Designing a Minibinder for a Core-Binding Domain

The starting design was an 84-residue minibinder with three helices, resting its first and third against a core-binding (CB) domain-containing protein from Kiritimatiellales. All structures and outcomes here are computed predictions, and none has been tested by experiment.

Target sequence: MAKEHVKRKMSGKEQVFWGKYAEKLAKYGVSGRNAEWHVRRAQEFVYGLDGLKLNAVSSAYLDSYLDVLGRTPGFKVWQLRQVIYALRILFLEMTELDWPAAYDWKKGSGRLIRHFGIQLPWQAVF

Starting binder sequence: GMSVTEIMEKVVELIPEAEETLSEPESWDAFIEELKRIKKRALKQHSKSKAKLKKLRRFFKIVLEYLEQVKKEVAQANKEFDAQ

Here is the predicted structure of the unmutated complex.
């Protein structure tokens, strides 16, 4: 799924959009391979909207998207955190939406790790 | 000094931050080495309590084994990225 998502040639407008996103990543200290992964994660989201405009996305849509990823076999918790971080920058820097500023980007951070198959028993230790 | 619980909480808080921001094996090596230094200090601080030492050793074993696995997964993901 992810490795084939963006092989098609991008339009000039798409190139400008992703160039701007990459500049925003640099502003957050995200560079190199990490930036390449963040771009890929954001692209998987945006191109999965399938015609729904980014500025029309609700927080409920994002919640559902993350829930689906979190239940996907083989998708690791560290990858989910990478997606969440990439989408935080996307929504805060590339949209005119108001809800991203109030969204809990760290919700269930420890629980997300423990819910999605991490074998760290600190909930049992604490 | 920090209690055993406070040490465990602090270490647990560092893991999500690393998972959000570290994408290279070398960065994971540096993070793992920092946790080993924290482990060493914690064991020294509580060296007079066998119960606390046992708890700390078990905790750090689990955490460090987890992080070694994440490091392997990051390295594998990067290989797949490069193969495109």
């Amino acid at each position: 799924m992810a490795k084939e998502h963006v092989k098609r040639k991008m339009s000039g407008k798409e190139q400008v959009f992703w160039g701007k996103y990459a500049e925003k990543l640099a502003k957050y200290g995200v560079s190199g391979r990490n930036a390449e992964w963040h771009v890929r994660r954001a692209q998987e989201f945006v191109y999965g909207l399938d015609g729904l405009k980014l500025n029309a996305v609700s927080s409920a849509y994002l919640d559902s998207y993350l829930d689906v990823l979190g239940r996907t076999p083989g998708f690791k918790v560290w990858q989910l955190r990478q997606v969440i971080y990439a989408l935080r920058i996307l929504f805060l820097e590339m949209t005119e939406l108001d809800w991203p500023a109030a969204y809990d980007w760290k919700k269930g951070s420890g629980r997300l790790i423990r819910h999605f198959g991490i074998q760290l028993p600190w909930q049992a230790v604490f | 000094g920090m209690s055993v619980t406070e040490i465990m909480e602090k270490v647990v808080e560092l893991i999500p931050e690393a998972e959000e921001t570290l994408s290279e094996p070398e960065s994971w090596d540096a993070f793992i080495e920092e946790l080993k230094r924290i482990k060493k200090r914690a064991l020294k601080q509580h060296s007079k309590s066998k119960a606390k030492l046992k708890k700390l050793r078990r905790f750090f074993k689990i955490v460090l084994e987890y992080l070694e696995q994440v490091k392997k997964e990051v390295a594998q993901a990067n290989k797949e990225f490069d193969a495109q």

On binder helix 1, M8 and V12 lay against the target's C-terminal stretch around W122 and F126, while E19 formed a salt bridge with target R81. Binder T21, and S23 in the following loop, hydrogen-bonded to target N34. On binder helix 3, V70, E73, V74 and A77 gathered around target W78, and the residues from N78 onward met target R33, W37 and R40.

Each variant was compared with the current lead, the best design up to that point. Mutations always refer to the binder.

1. E19→D + F81→E was expected to hurt binding. The variant had no reliable pose, so only the old contacts offer clues. E19, on helix 1, had paired with target R81, and aspartate carries the same charge with less reach. F81, on helix 3, had rested on target E36, W37 and R40, where glutamate would replace an aromatic surface with a charge. The starting design remained the current lead.

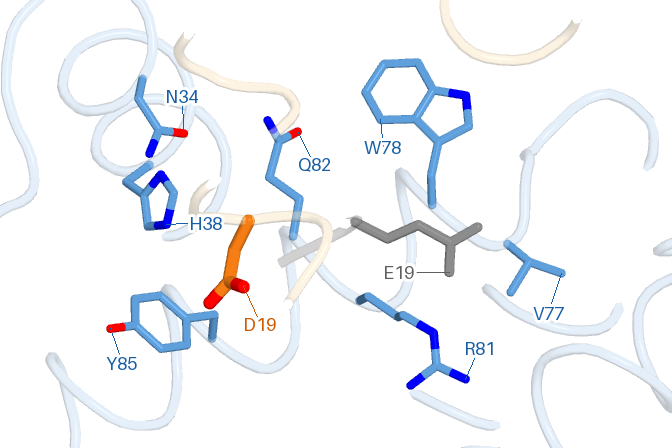
E19→D laid onto the earlier design's pose near target W78, R81 and Q82, with the old side chain gray, the new one orange and target residues blue. The close-ups each come from a single predicted structure, whose polar contacts are dashed; the text follows the consensus of the predictions, so the two can differ.

2. With V12→F + V70→S, computed binding went down, and the pair was dropped. The binder could not be placed with confidence. V12 on helix 1 had fitted against target W122 and F126, and V70 on helix 3 against target W78. Phenylalanine may have crowded the first site, or serine may have offered too little nonpolar surface at the second.

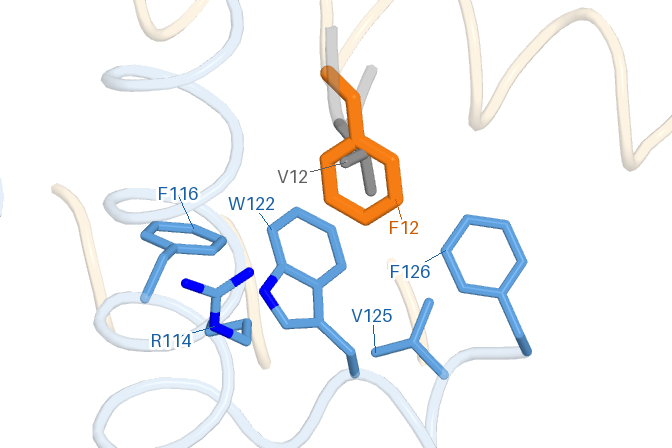
V12→F with target W122, V125 and F126.

3. T5→Q + L22→F came out ahead in the prediction. Neither original residue had touched the target consistently. The longer Q5, early in helix 1, reached target F126, while F22 in the loop only grazed target N34. Binder K55 and R58 also settled against target V125, and binder P16 against target S109, suggesting a closer fit overall. Both mutations were carried forward into a new lead.

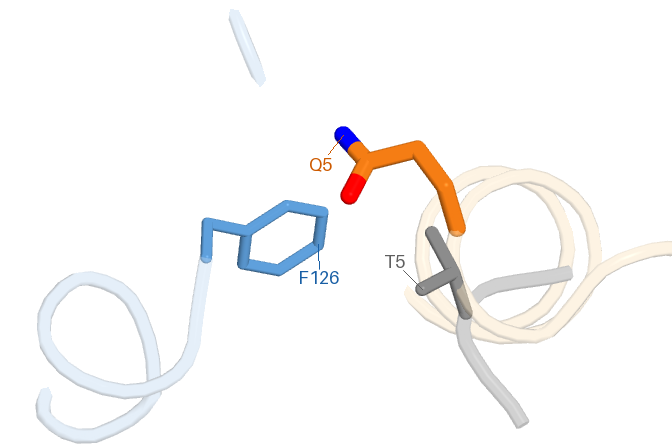
T5→Q beside target F126.

4. The modelled interaction got weaker with I15→F + F59→Y. I15 on helix 1 had touched target W122, but F15 made no lasting contact. On helix 3, Y59 kept target W122 but lost F126. The binder shifted, and its E9 and V12 also left F126. This hydrophobic patch may have had little room for an added ring or hydroxyl. Neither change was kept.

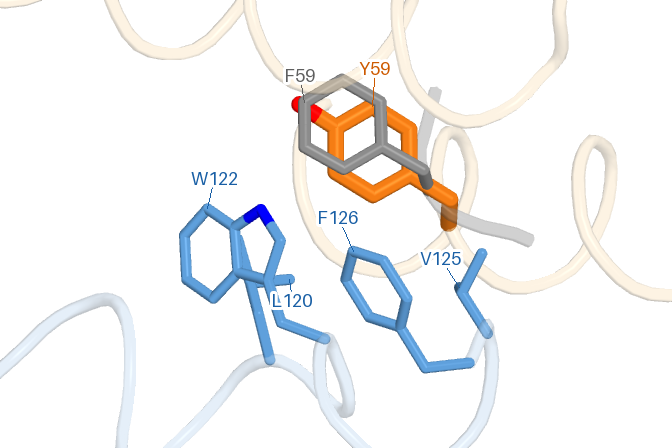
F59→Y among target L120, W122, V125 and F126.

5. E9→L + V12→K + E20→L + V70→M was predicted to destabilize the complex severely, and was discarded. No dependable pose emerged. On helix 1, the mutations removed acids beside target F126 and R81 and put a charge where V12 had met target W122 and F126. On helix 3, methionine lengthened the side chain facing target W78. Lysine in an aromatic patch is a plausible culprit, but the effects could not be separated.

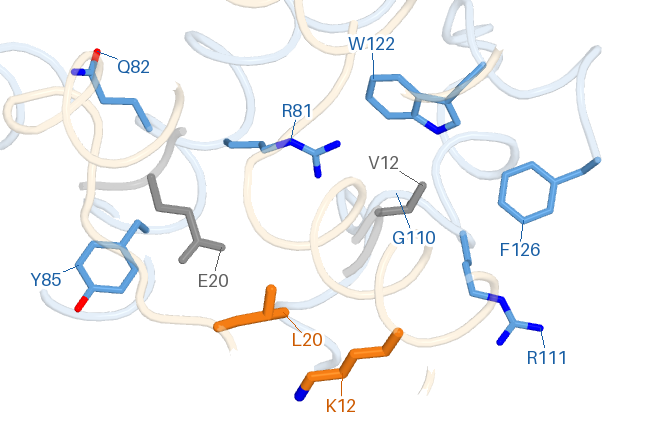
E20→L and V12→K laid onto the earlier design's pose, with target R81, Y85, W122 and F126.

6. For E19→R + A77→S, computed binding fell. R19 still touched target W78 but lost the salt bridge, as expected for a positive side chain facing target R81. On helix 3, S77 kept target W78 and gave up W37. The binder moved, its V12 trading target F126 for I113 and its I15 leaving target W122. The current lead stood.

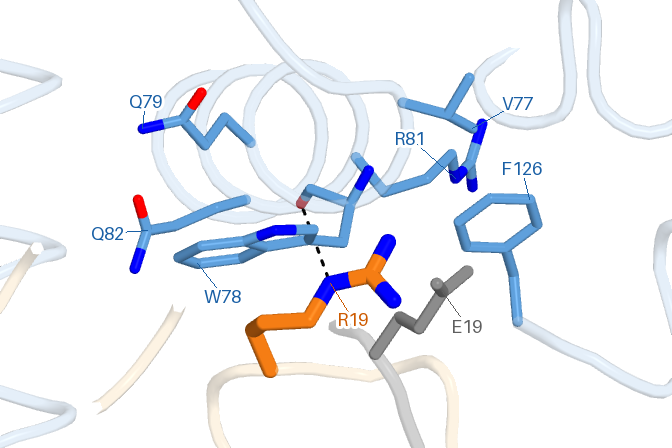
E19→R near target W78, R81 and Q82.

7. E19→Q + E20→D + R58→L + V74→Q came out behind in the prediction and was set aside. Neutral Q19 touched target R81 without a salt bridge, and the shorter D20 exchanged packing on target R81 and Y85 for a backbone hydrogen bond to target N34. On helix 3, L58 let go of target V125, while Q74 stayed on target W78. Binder T21 and S23 lost their hydrogen bonds to N34, so the cost may have been spread across several sites.

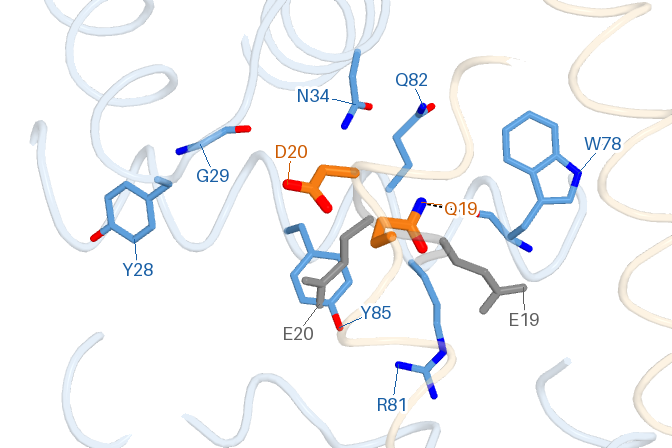
E20→D and E19→Q, with the old binder laid onto the new pose, near target N34, R81 and Y85.

8. E19→M + N78→H made the modelled interaction much weaker. M19 nestled among target V77, W78, R81 and L112 but could not pair with the arginine's charge. H78, on helix 3, touched target R33 and W37 without the hydrogen bonds that asparagine had made. The binder shifted, and although its E20 took up a salt bridge with R81, its V12 and I15 left target W122. The new packing apparently did not repay these losses, and the lead was unchanged.

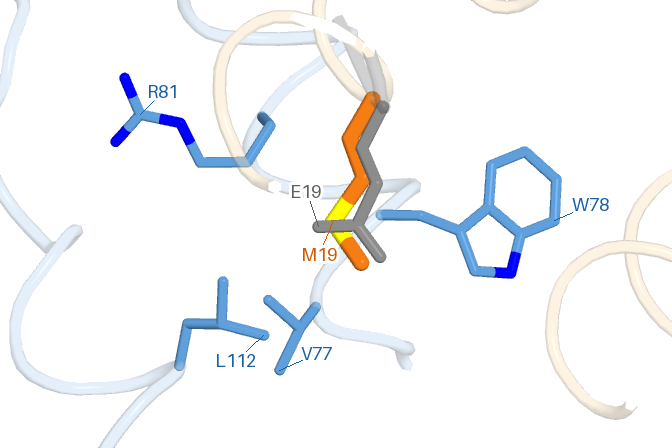
E19→M among target V77, W78, R81 and L112.

9. E13→P + K55→R was expected to hurt the interaction. Position 13 had no steady target contact before or after, but proline lacks the backbone NH that a helix needs. On helix 3, R55 only brushed target V125 and F126, whereas lysine had packed against V125. Binder E9, V12 and I15 all lost contacts with the aromatic patch, consistent with a disturbed helix 1. The pair was not retained.

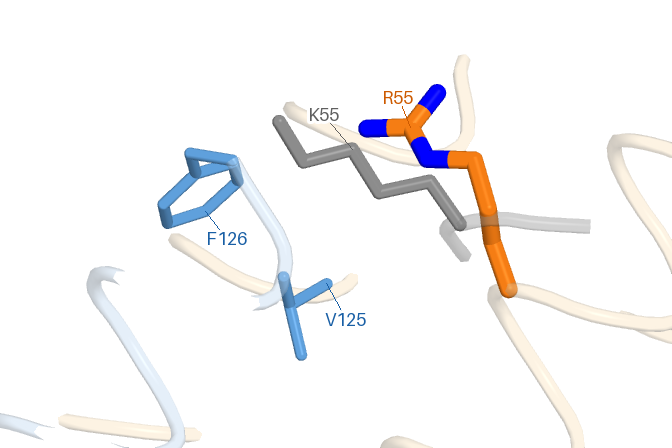
K55→R beside target V125 and F126.

10. With E19→D + A77→G, computed binding went down sharply, leaving the current lead in place. D19 no longer held target W78 or R81, suggesting that charge without reach was insufficient. G77 lost target W78 and scarcely met W37, and glycine may also have loosened helix 3. Every replacement of E19 had fared poorly, though always alongside other mutations.

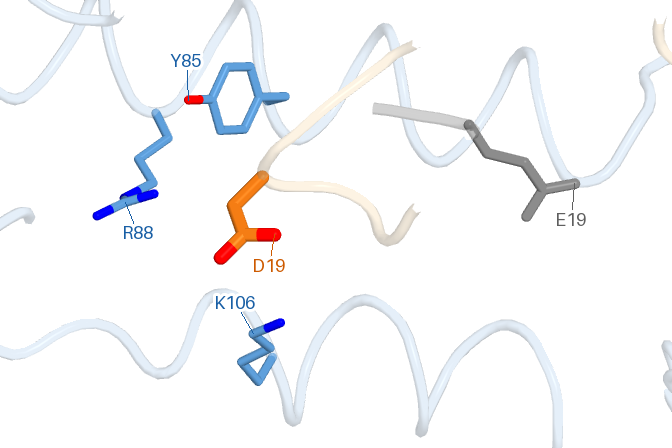
E19→D, with the old binder laid onto the new pose, shown with target Y85, R88 and K106.

11. E13→W + E73→M fell far behind in the prediction and was not kept. Its pose was too uncertain to interpret. E13 had made no steady target contact, whereas E73 on helix 3 had formed a salt bridge with target K76 and a hydrogen bond with target W78. Methionine offers neither the charge nor a good acceptor, a likely cost, although the bulky W13 could also have contributed.

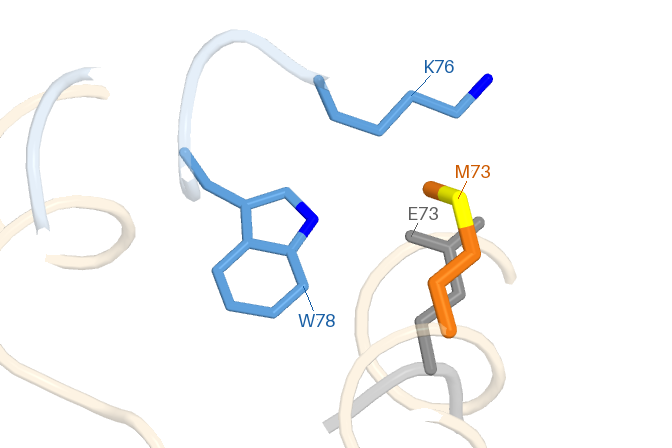
E73→M beside target K76 and W78.

12. T21→I + E24→D was predicted to stabilize the complex greatly. At the end of helix 1, I21 gave up a backbone hydrogen bond to target N34, kept target Y85 and reached target V30, nonpolar neighbors that suit isoleucine. In the loop, D24 packed against target R33, which glutamate had only skimmed. Binder S23 moved from target R33 and N34 to touch W37 and hydrogen-bond with Q82. Better seating of this whole turn probably explained the gain, and the variant became the current lead.

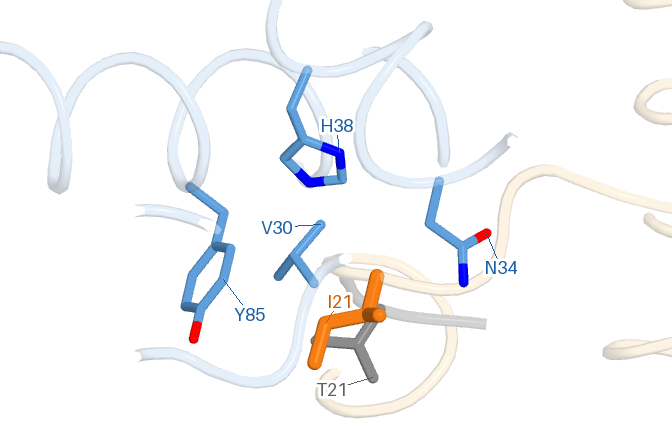
T21→I among target V30, N34, H38 and Y85.

13. The modelled interaction became far weaker with E9→V + V74→K. V9 on helix 1 still touched target F126, K74 on helix 3 still touched target W78, and binder F81 lost target R33. These small differences did not explain so large a drop. Lysine may have been unwelcome on this arginine-rich face of the target. Both mutations were left behind.

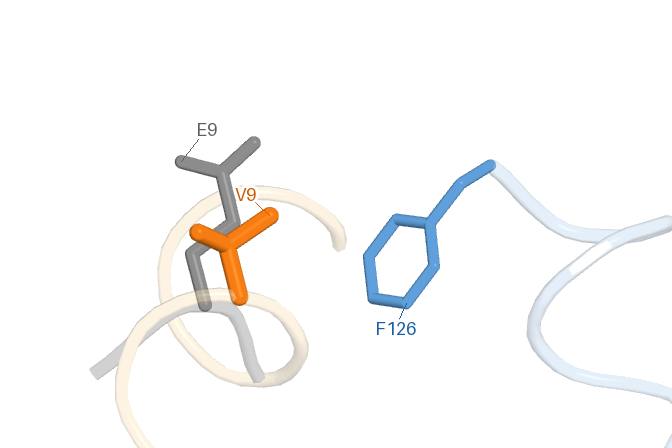
E9→V beside target F126.

14. Computed binding went up with P16→E + L35→I + A77→Q + Q84→E. E16 added a salt bridge to target R81 and removed a proline from helix 1. Q77 kept target W37 and W78 while its amide reached target R41 and Q79 with hydrogen bonds. At the binder's tip, E84 turned a hydrogen bond with target R40 into a salt bridge. Position 35, on helix 2, remained without steady contact. Binder E19 and F22 also gained backbone hydrogen bonds to target Q82. The added polar pairing plausibly helped, though no mutation could be credited alone, and all were carried into the new lead.

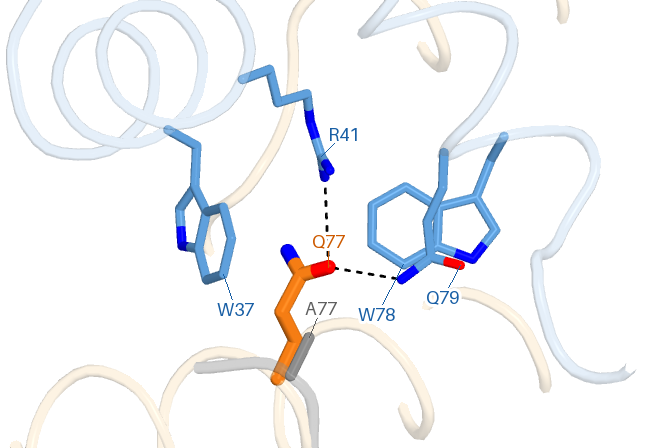
A77→Q among target W37, R41, W78 and Q79.

15. F22→L + Q77→R was predicted to destabilize the complex. In the loop, L22 lost the backbone hydrogen bond to target Q82, as did binder E19. R77 stayed against target W37 and W78 but no longer bonded to R41 or Q79. Unlike glutamine, arginine cannot accept a hydrogen bond from R41 and would tend to repel it. The current lead was retained.

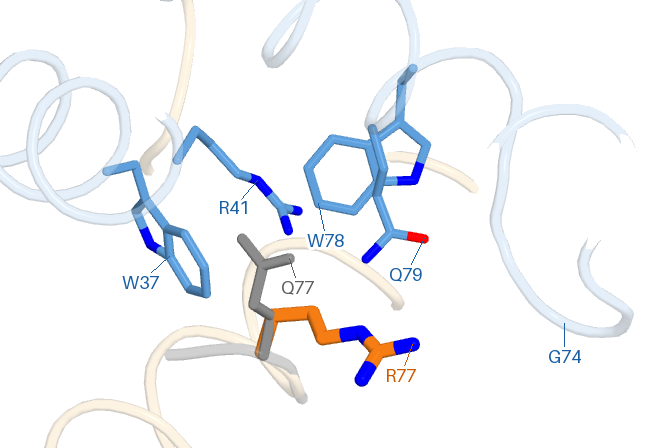
Q77→R among target W37, R41, W78 and Q79.

16. F22→T + D82→Q came out behind in the prediction and was dropped. T22 preserved the backbone hydrogen bond to target Q82, but the binder's new Q82, on helix 3, lost the salt bridge that aspartate had made with target R33. Binder D24 also left R33, and binder N78 stopped hydrogen-bonding to it. A looser grip on that arginine was a likely cause, though losing the F22 ring may also have mattered.

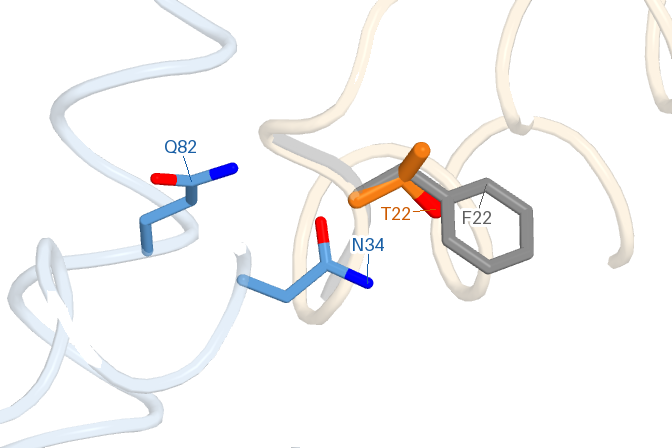
F22→T near target N34 and Q82.

The best design overall was variant 14, which combined T5→Q + P16→E + T21→I + L22→F + E24→D + L35→I + A77→Q + Q84→E. Its predicted binding was far better than that of the start, and its interface was modelled with confidence.

Final binder sequence: GMSVQEIMEKVVELIEEAEEIFSDPESWDAFIEEIKRIKKRALKQHSKSKAKLKKLRRFFKIVLEYLEQVKKEVAQQNKEFDAE

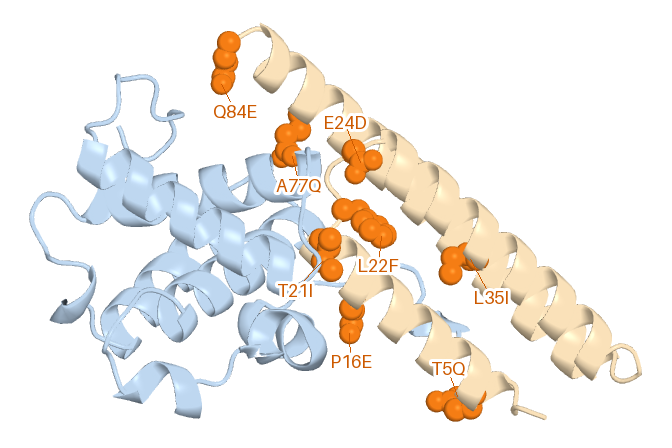
The whole final complex, with the target pale blue, the binder pale orange and side chains that differ from the start as orange spheres.

Because mutations always came in groups, the preferences at single positions remained inferences. Above all, the predictions favored acids facing the target's positive residues: binder E16 and E19 at R81, E73 at K76, D82 at R33 and E84 at R40. They also favored amides at binder 77 and 78, which hydrogen-bonded to target R41 and Q79 and to R33 and W37, respectively.

The target's nonpolar surfaces were best served, in the models, by closely fitting hydrophobic side chains. Binder V12, I15 and F59 covered the W122 and F126 patch, with Q5, K55 and R58 at its rim. Binder V70 and V74 lay on target W78, F81 on W37, and I21 against V30 and Y85.

The predictions argued against shortening, neutralizing or reversing the charge of E19, and against removing the acids at binder 73 and 82. They also disfavored extra bulk or charge against target W122 and F126, new positive residues near target W78, and proline or glycine within the binder's contact helices.